A tryptophan, set in a loop just beyond a helix, is the bulkiest residue of the site considered here, on the zinc-ribbon 15 domain-containing protein of Aurantiacibacter gangjinensis. The binder is a nanobody (VHH) of 113 residues. All structures and binding effects described here are inferred by computation, and none has been measured.

Target sequence: MFNTIRMGHKRLDTISAYMSYGSKLTIKCLSCGHRIELDPAKTYWFFIKRRWSTKILDAKRRFRCSECDQKRIDIYPGGLV

Starting nanobody: QVQLQESGGGLVQPGGSLRLSCAASGTGIKIDLMGWYRQAPGKERELVASIIGGPFKMYAESVEGRFTISRDNVKNTLYLQMNSLKPEDTAMYYCRDDDTESWGQGTQVTVSS

A model of the two together, with the target as the first chain:
Amino acid sequence: MFNTIRMGHKRLDTISAYMSYGSKLTIKCLSCGHRIELDPAKTYWFFIKRRWSTKILDAKRRFRCSECDQKRIDIYPGGLV
Amino acid sequence: QVQLQESGGGLVQPGGSLRLSCAASGTGIKIDLMGWYRQAPGKERELVASIIGGPFKMYAESVEGRFTISRDNVKNTLYLQMNSLKPEDTAMYYCRDDDTESWGQGTQVTVSS
């Protein structure tokens, strides 16, 4: 099941969609519950500079929890910017 | 401005291990984005591993499972533990603070018999 979120008429399926909507990205470890909110513009440019896919489903695979070392990651809307 | 100094590079045989250190000064208590990059001769600098906001980290696919990034907030030091080294890992390794865009001077890692 893909983790695609709708906000009104917008799909939040890319980092740039979060940037356009004005939402931070919440990165959560599903194994141990640690989470942070990342700025969408900074995250977008971090991925672009590295030529990484900015689709949320692909972006999840780039994160690893440093507490439990698991790659069970969810990305969903955080606070508005 | 962050000042970064790498150490721990050297010559190692294939299959060997090295631990790189990056001493940071001038940083505040929070470190949002710090990472290790490498550049082999004739190639562009590439990300090896990065810490993201403290509770998360990222690795290049070529090093996942072999390298471990970590930090010591008391010593303000970023580490890269490199295991199962391959000749393809030969490069100059740089520490970078992605938030301030500061680079260290680099430390050479050479994997050769």

Residues are numbered sequentially along each chain, not by an antibody scheme. Each round makes substitutions in the parent sequence, the best nanobody so far, and the variant takes over only if it is predicted to bind better.

Round 1 tests D99F in CDR3, and the prediction is worse than for the parent sequence. A small, negatively charged side chain gives way to a large aromatic one. Neither the starting nanobody nor the variant can be placed reliably on the target, so no contacts explain the difference. Binder D99 stays.

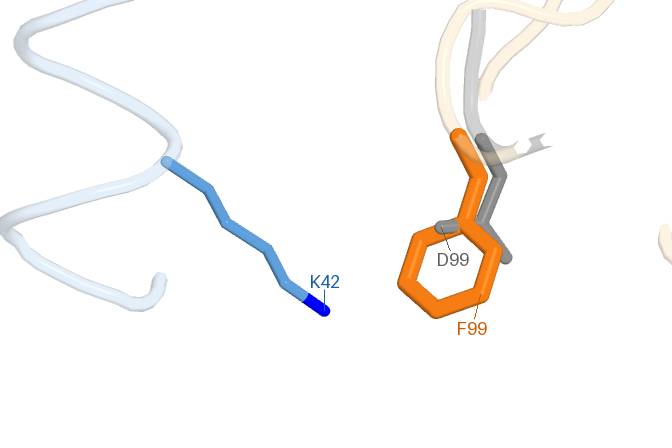
D99F near target K42, with the old side chain in gray, the new one in orange and the target residue in blue. Throughout, dashed lines are the polar contacts of just the one model drawn; only those that persist from model to model count as bonds in the text.

In round 2, the consequence of G54I in CDR2 is weaker predicted binding. Glycine allows backbone shapes that the branched isoleucine resists, which may matter in this loop. With both complexes uncertain, that remains a guess, and the glycine is kept.

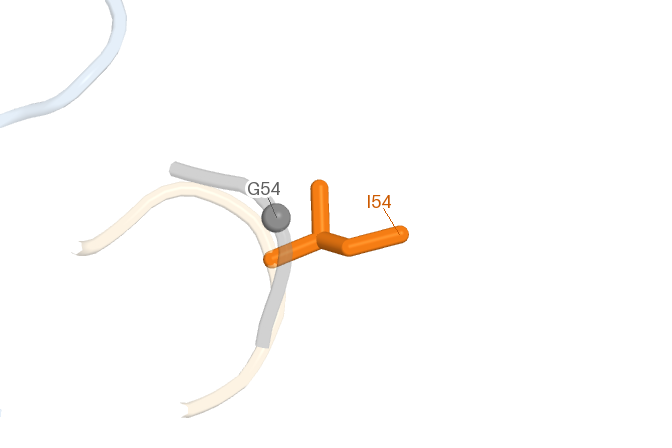
G54I, with no target residue near enough to be drawn.

Round 3 takes up F56W, also in CDR2, and the computed verdict is an impaired binder. The side chain remains aromatic but grows by a second ring. Again there is no dependable model of the interface to say why, and binder F56 stays.

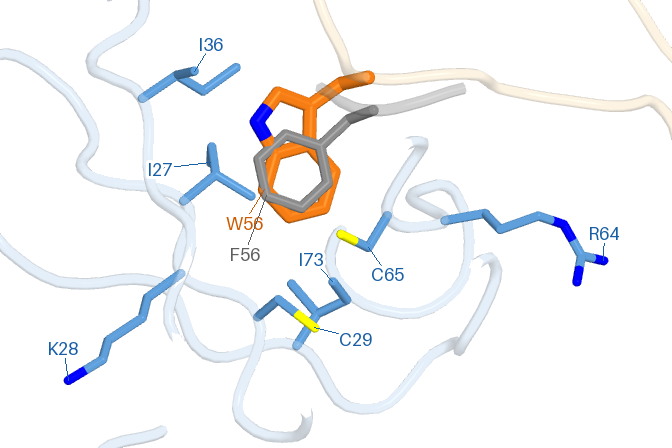
F56W among target residues including I27, C29, I36, C65 and I73.

For the D98T variant of round 4, the predicted affinity declines. Threonine removes a negative charge from CDR3 while keeping the position small and polar. The binding geometry is still unresolved, so the loss cannot be traced to a contact, and the starting nanobody remains the parent sequence.

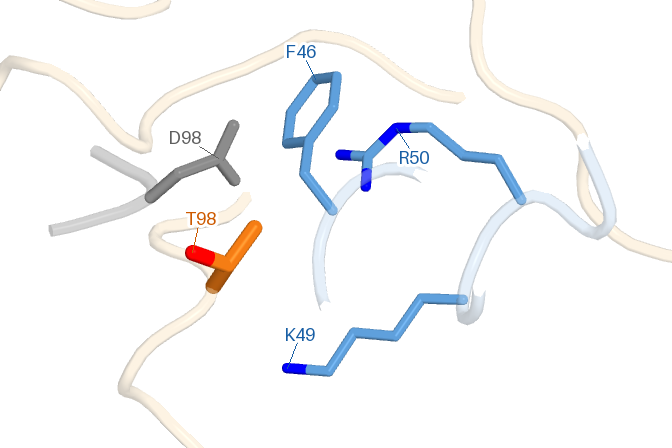
D98T beside target F46, K49 and R50.

In round 5, predicted affinity following D32E in CDR1 turns out higher. Glutamate carries the same charge as aspartate on a side chain one carbon longer. The nanobody now settles into a credible position on the target, yet its E32 makes no lasting contact there, so a direct interaction does not explain the gain. D32E enters the parent sequence.

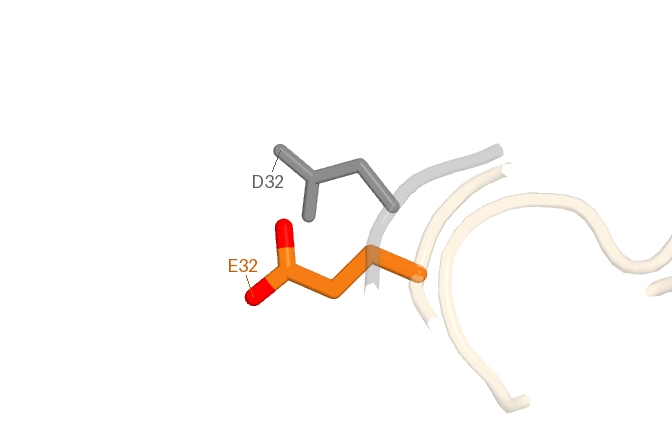
D32E, with no target residue within drawing distance.

Modelled with the target in round 6, the D98F variant appears to be a far weaker binder. In the parent sequence, D98 of CDR3 only grazes F46 and R50 on the target's helix. With phenylalanine, the complex loses its defined arrangement. The ring may be too bulky for this spot, and it also removes a negative charge near the target's arginine. The substitution is dropped.

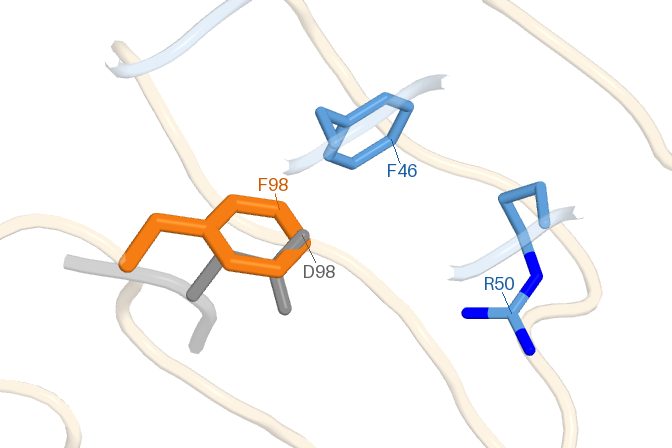
D98F next to target F46 and R50.

Round 7 compares F56M with the parent sequence, and the prediction is far worse. Binder F56 nestles among target I27, K28, C29, R35, I36, F63, C65 and I73, a largely hydrophobic pocket built from strand and loop residues. Methionine is hydrophobic too, but the variant has no reliable placement. A thin, flexible chain probably fills this space less well than a flat, rigid ring, and the phenylalanine stays.

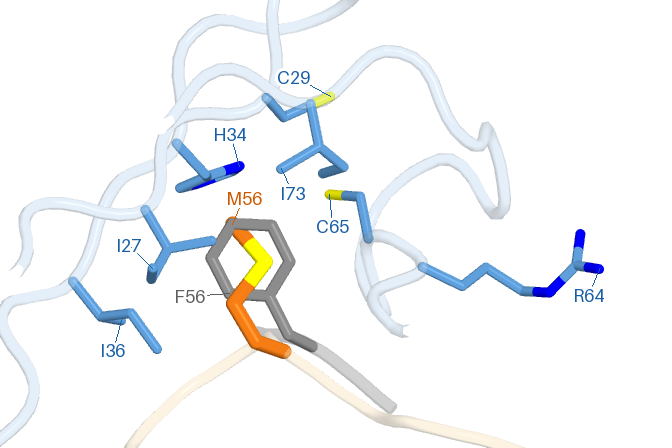
F56M among target residues including I27, C29, H34, I36 and I73.

In round 8, P55R in CDR2 results in greatly strengthened predicted binding. The proline lies against target I36 and shares a backbone-to-backbone hydrogen bond with target S66. Arginine keeps both interactions and also reaches target H34, resting against it and forming a hydrogen bond. The gain could come from that added reach, from freeing the backbone of proline's ring, or from both. P55R is carried forward.

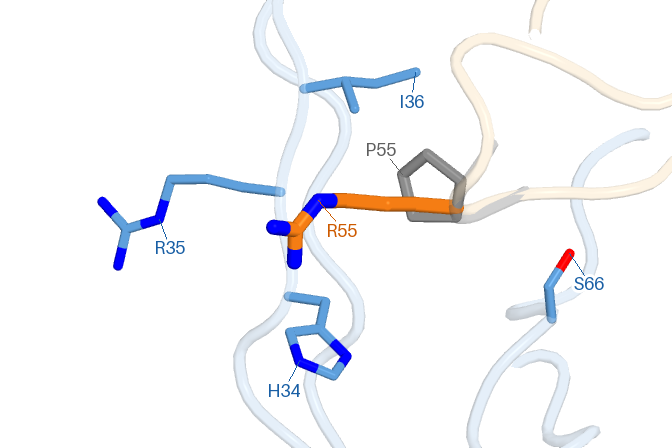
P55R with target H34, R35, I36 and S66.

Round 9 takes up G53V in CDR2, and the computed verdict is a severely impaired binder. The glycine brushes target I36, whereas valine holds no stable contact with the target despite its greater size. So light a contact hardly explains so large a loss, and the loop more plausibly needs a conformation that glycine permits. Binder G53 stays.

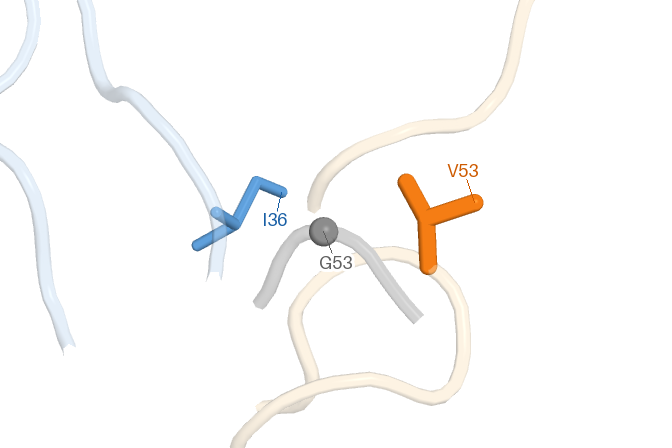
G53V near target I36.

For the L33F variant of round 10, the predicted affinity improves. Leucine at this CDR1 position has no consistent partner on the target, while phenylalanine leans against target L38. The larger side chain seems to close a gap between hydrophobic surfaces. L33F joins D32E and P55R in the parent sequence.

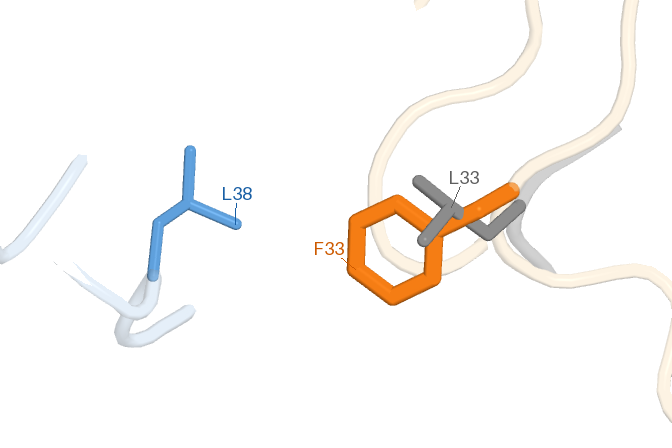
L33F beside target L38.

In round 11, predicted affinity following R55G/M58I, both in CDR2, turns out about unchanged. Glycine gives up the arginine's contacts with target H34 and I36, but keeps the backbone pairing with target S66 and adds a hydrogen bond from its backbone to that residue. Isoleucine retains the methionine's packing against target W52, R62 and F63 but no longer reaches target F46 and F47. Elsewhere, binder D99 gains a salt bridge to target K42.

The substitutions may each be neutral, or they may offset one another. The result also leaves open that escaping proline is part of the benefit seen at binder position 55. The pair is not adopted.

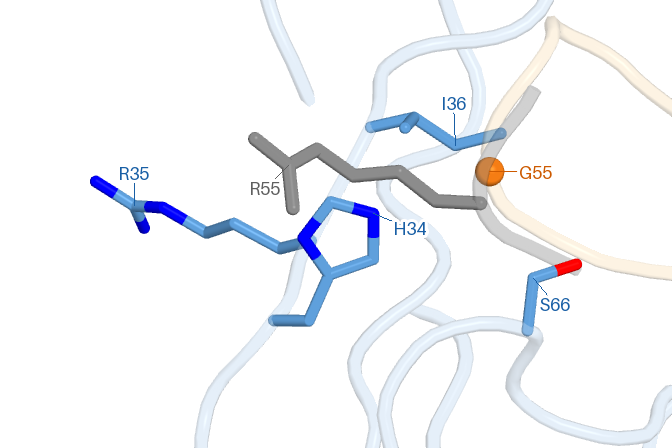
R55G with target H34, R35, I36 and S66.

Modelled in the complex in round 12, the F56Y/D98N variant looks like a far weaker binder. Tyrosine occupies the phenylalanine's pocket and forms hydrogen bonds to the backbone of target I27, C29 and H34, while losing contact with target K28 and R35. Binder N98 skims target F46 just as the aspartate does, and binder D99 gains a salt bridge to target K42.

Burying a hydroxyl means stripping away its water and finding room for it, a cost that new hydrogen bonds do not always repay. This round alone cannot separate the two substitutions, and neither is kept.

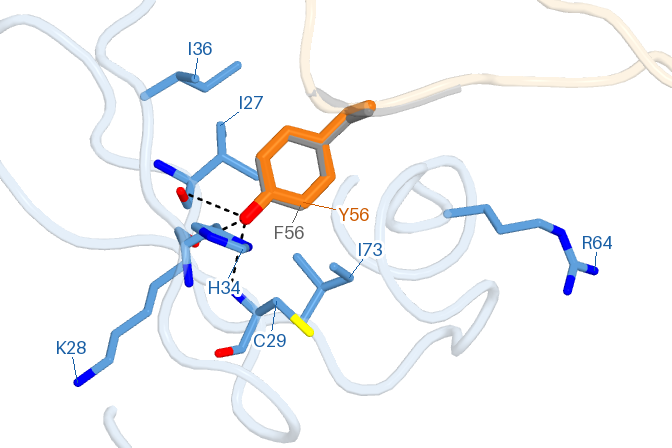
F56Y among target residues including I27, K28, C29, H34 and I36.

Round 13 compares D98N alone with the parent sequence, and the two are predicted to be about equivalent. Asparagine, similar in size to aspartate but uncharged, sits more closely against target F46. Binder F33 shifts from target L38 to target F46, while binder Y37 loses its packing with target R50 and binder M58 with target F46. The parent sequence stands.

Because D98N is tolerated by itself, F56Y is the likely cause of the loss in round 12. The charge at binder position 98 also looks dispensable, so the poorer predictions for threonine and phenylalanine there may reflect shape, although those come from earlier parent sequences.

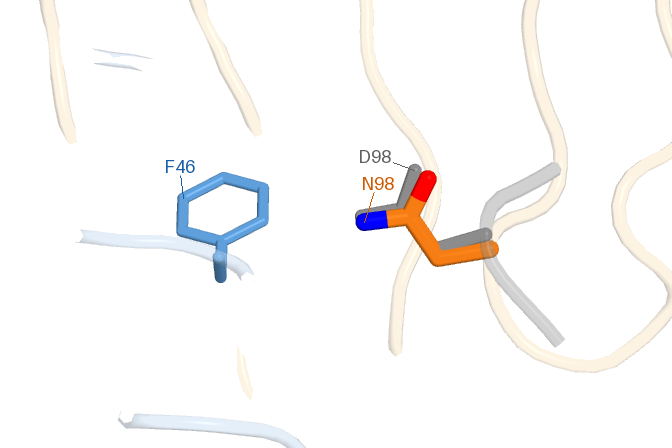
D98N beside target F46.

In round 14, the consequence of F33V is weakened predicted binding. The short valine loses the ring's contact with target L38 and finds no other steady partner, which fits the idea that this position needs more reach than valine or leucine offers. CDR2 changes as well: binder R55 leaves target I36, and binder K57 loses its packing against target R64 and its salt bridge to target D69. Binder G54 gains a backbone hydrogen bond to target S66, apparently too little to compensate. The phenylalanine stays.

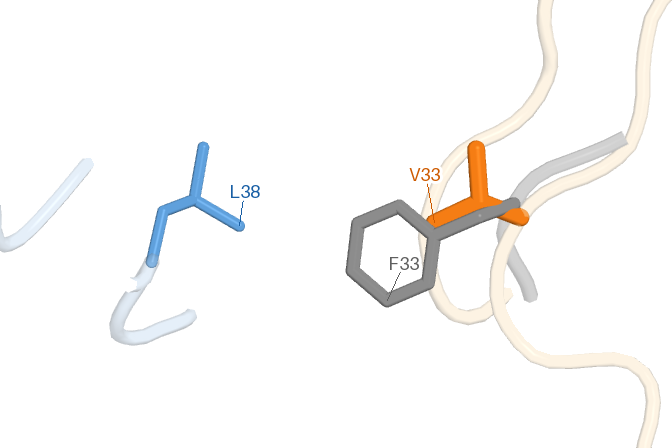
F33V beside target L38.

Round 15 takes up I52V/M58I in CDR2, and the computed verdict is an improved binder. Valine is one carbon smaller than isoleucine and still meets target L38 and F63. Binder I58 again keeps target W52, R62 and F63 while releasing F46 and F47. In CDR1, E32 now forms a salt bridge with target K42 and a hydrogen bond to the backbone of target D39, and binder F33 trades target L38 for T43. Binder K57 loses its packing with target R64 and its salt bridge to target D69.

More compact hydrophobic side chains may let the nanobody seat itself differently, bringing CDR1 toward the target's helix. Neither substitution is tested alone, so the credit belongs to the pair, and both enter the parent sequence.

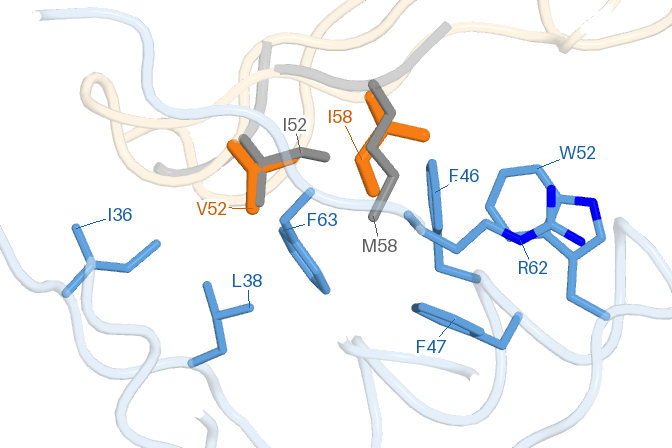
I52V/M58I with target residues including L38, F46, W52, R62 and F63.

For the K57L variant of round 16, the predicted affinity holds roughly steady. Like lysine, leucine at this CDR2 position pairs its backbone with that of target R64 and rests against target S66, which suggests that the charge matters little. Binder E32 loses its links to target D39 and K42, and binder F33 its contact with target T43, so those interactions may not be what drives the gain in round 15. The lysine is retained.

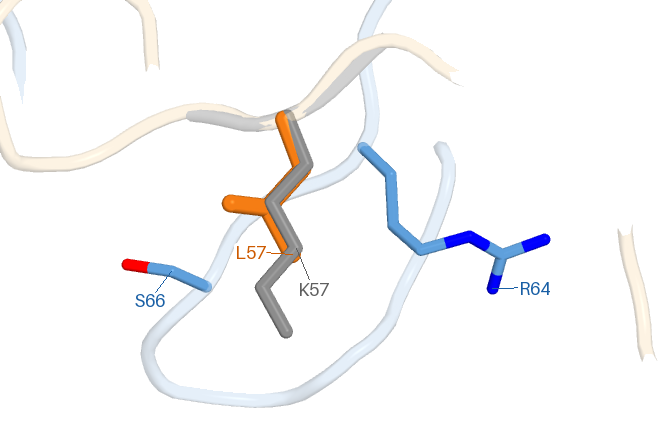
K57L next to target R64 and S66.

In round 17, predicted affinity following F56W turns out far lower. The parent sequence's phenylalanine is surrounded by target I27, K28, C29, H34, R35, I36, F63, C65 and I73. With tryptophan, no trustworthy complex emerges, probably because the double ring is too large for the pocket. This agrees with round 3, and the substitution is discarded.

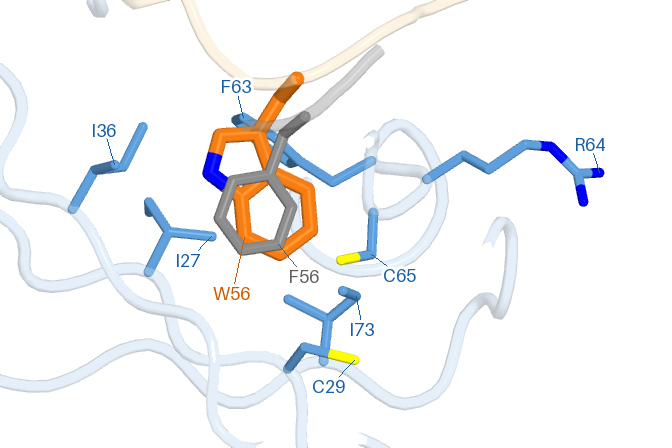
F56W among target residues including I27, C29, I36, F63 and I73.

The best design overall is the one from round 15, D32E/L33F/I52V/P55R/M58I. It is predicted to bind far better than the starting nanobody, and its interface is modelled with confidence.

Final nanobody: QVQLQESGGGLVQPGGSLRLSCAASGTGIKIEFMGWYRQAPGKERELVASIVGGRFKIYAESVEGRFTISRDNVKNTLYLQMNSLKPEDTAMYYCRDDDTESWGQGTQVTVSS

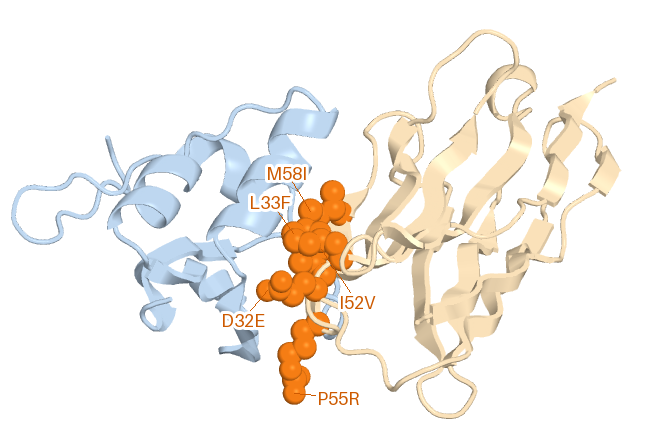
The whole final complex, with the target in pale blue, the binder in pale orange and the side chains that differ from the start as orange spheres.

Against this target, the predictions favor an interface carried by the binder's CDR2 and centred on phenylalanine at position 56, in the pocket lined by target I27, C29, I36, F63, C65 and I73. On either side, binder positions 55 and 57 pair their backbones with target S66 and R64. Arginine is preferred to proline at 55, where it reaches target H34, while 57 accepts lysine or leucine. The compact hydrophobic residues V52 and I58 of the binder are favored together, covering target L38, W52, R62 and F63.

Around this core, the predictions favor glutamate at binder position 32, near target K42, and phenylalanine at 33, against target T43 and F46. Binder position 98 suits aspartate or asparagine, and binder D99 forms a salt bridge with target K42. The framework adds contacts that no round tests: Y37 and L47 meet target R50, L47 also meets target F46 and W52, and binder E64 pairs with target R64 and K71.

In the binder, the predictions argue most strongly against a flexible, larger or probably more polar replacement for F56, valine in place of G53, and a bulky ring at 98. They also disfavor a smaller aliphatic residue at 33 and, on the less certain evidence of the starting nanobody, isoleucine at 54, threonine at 98 and phenylalanine at 99.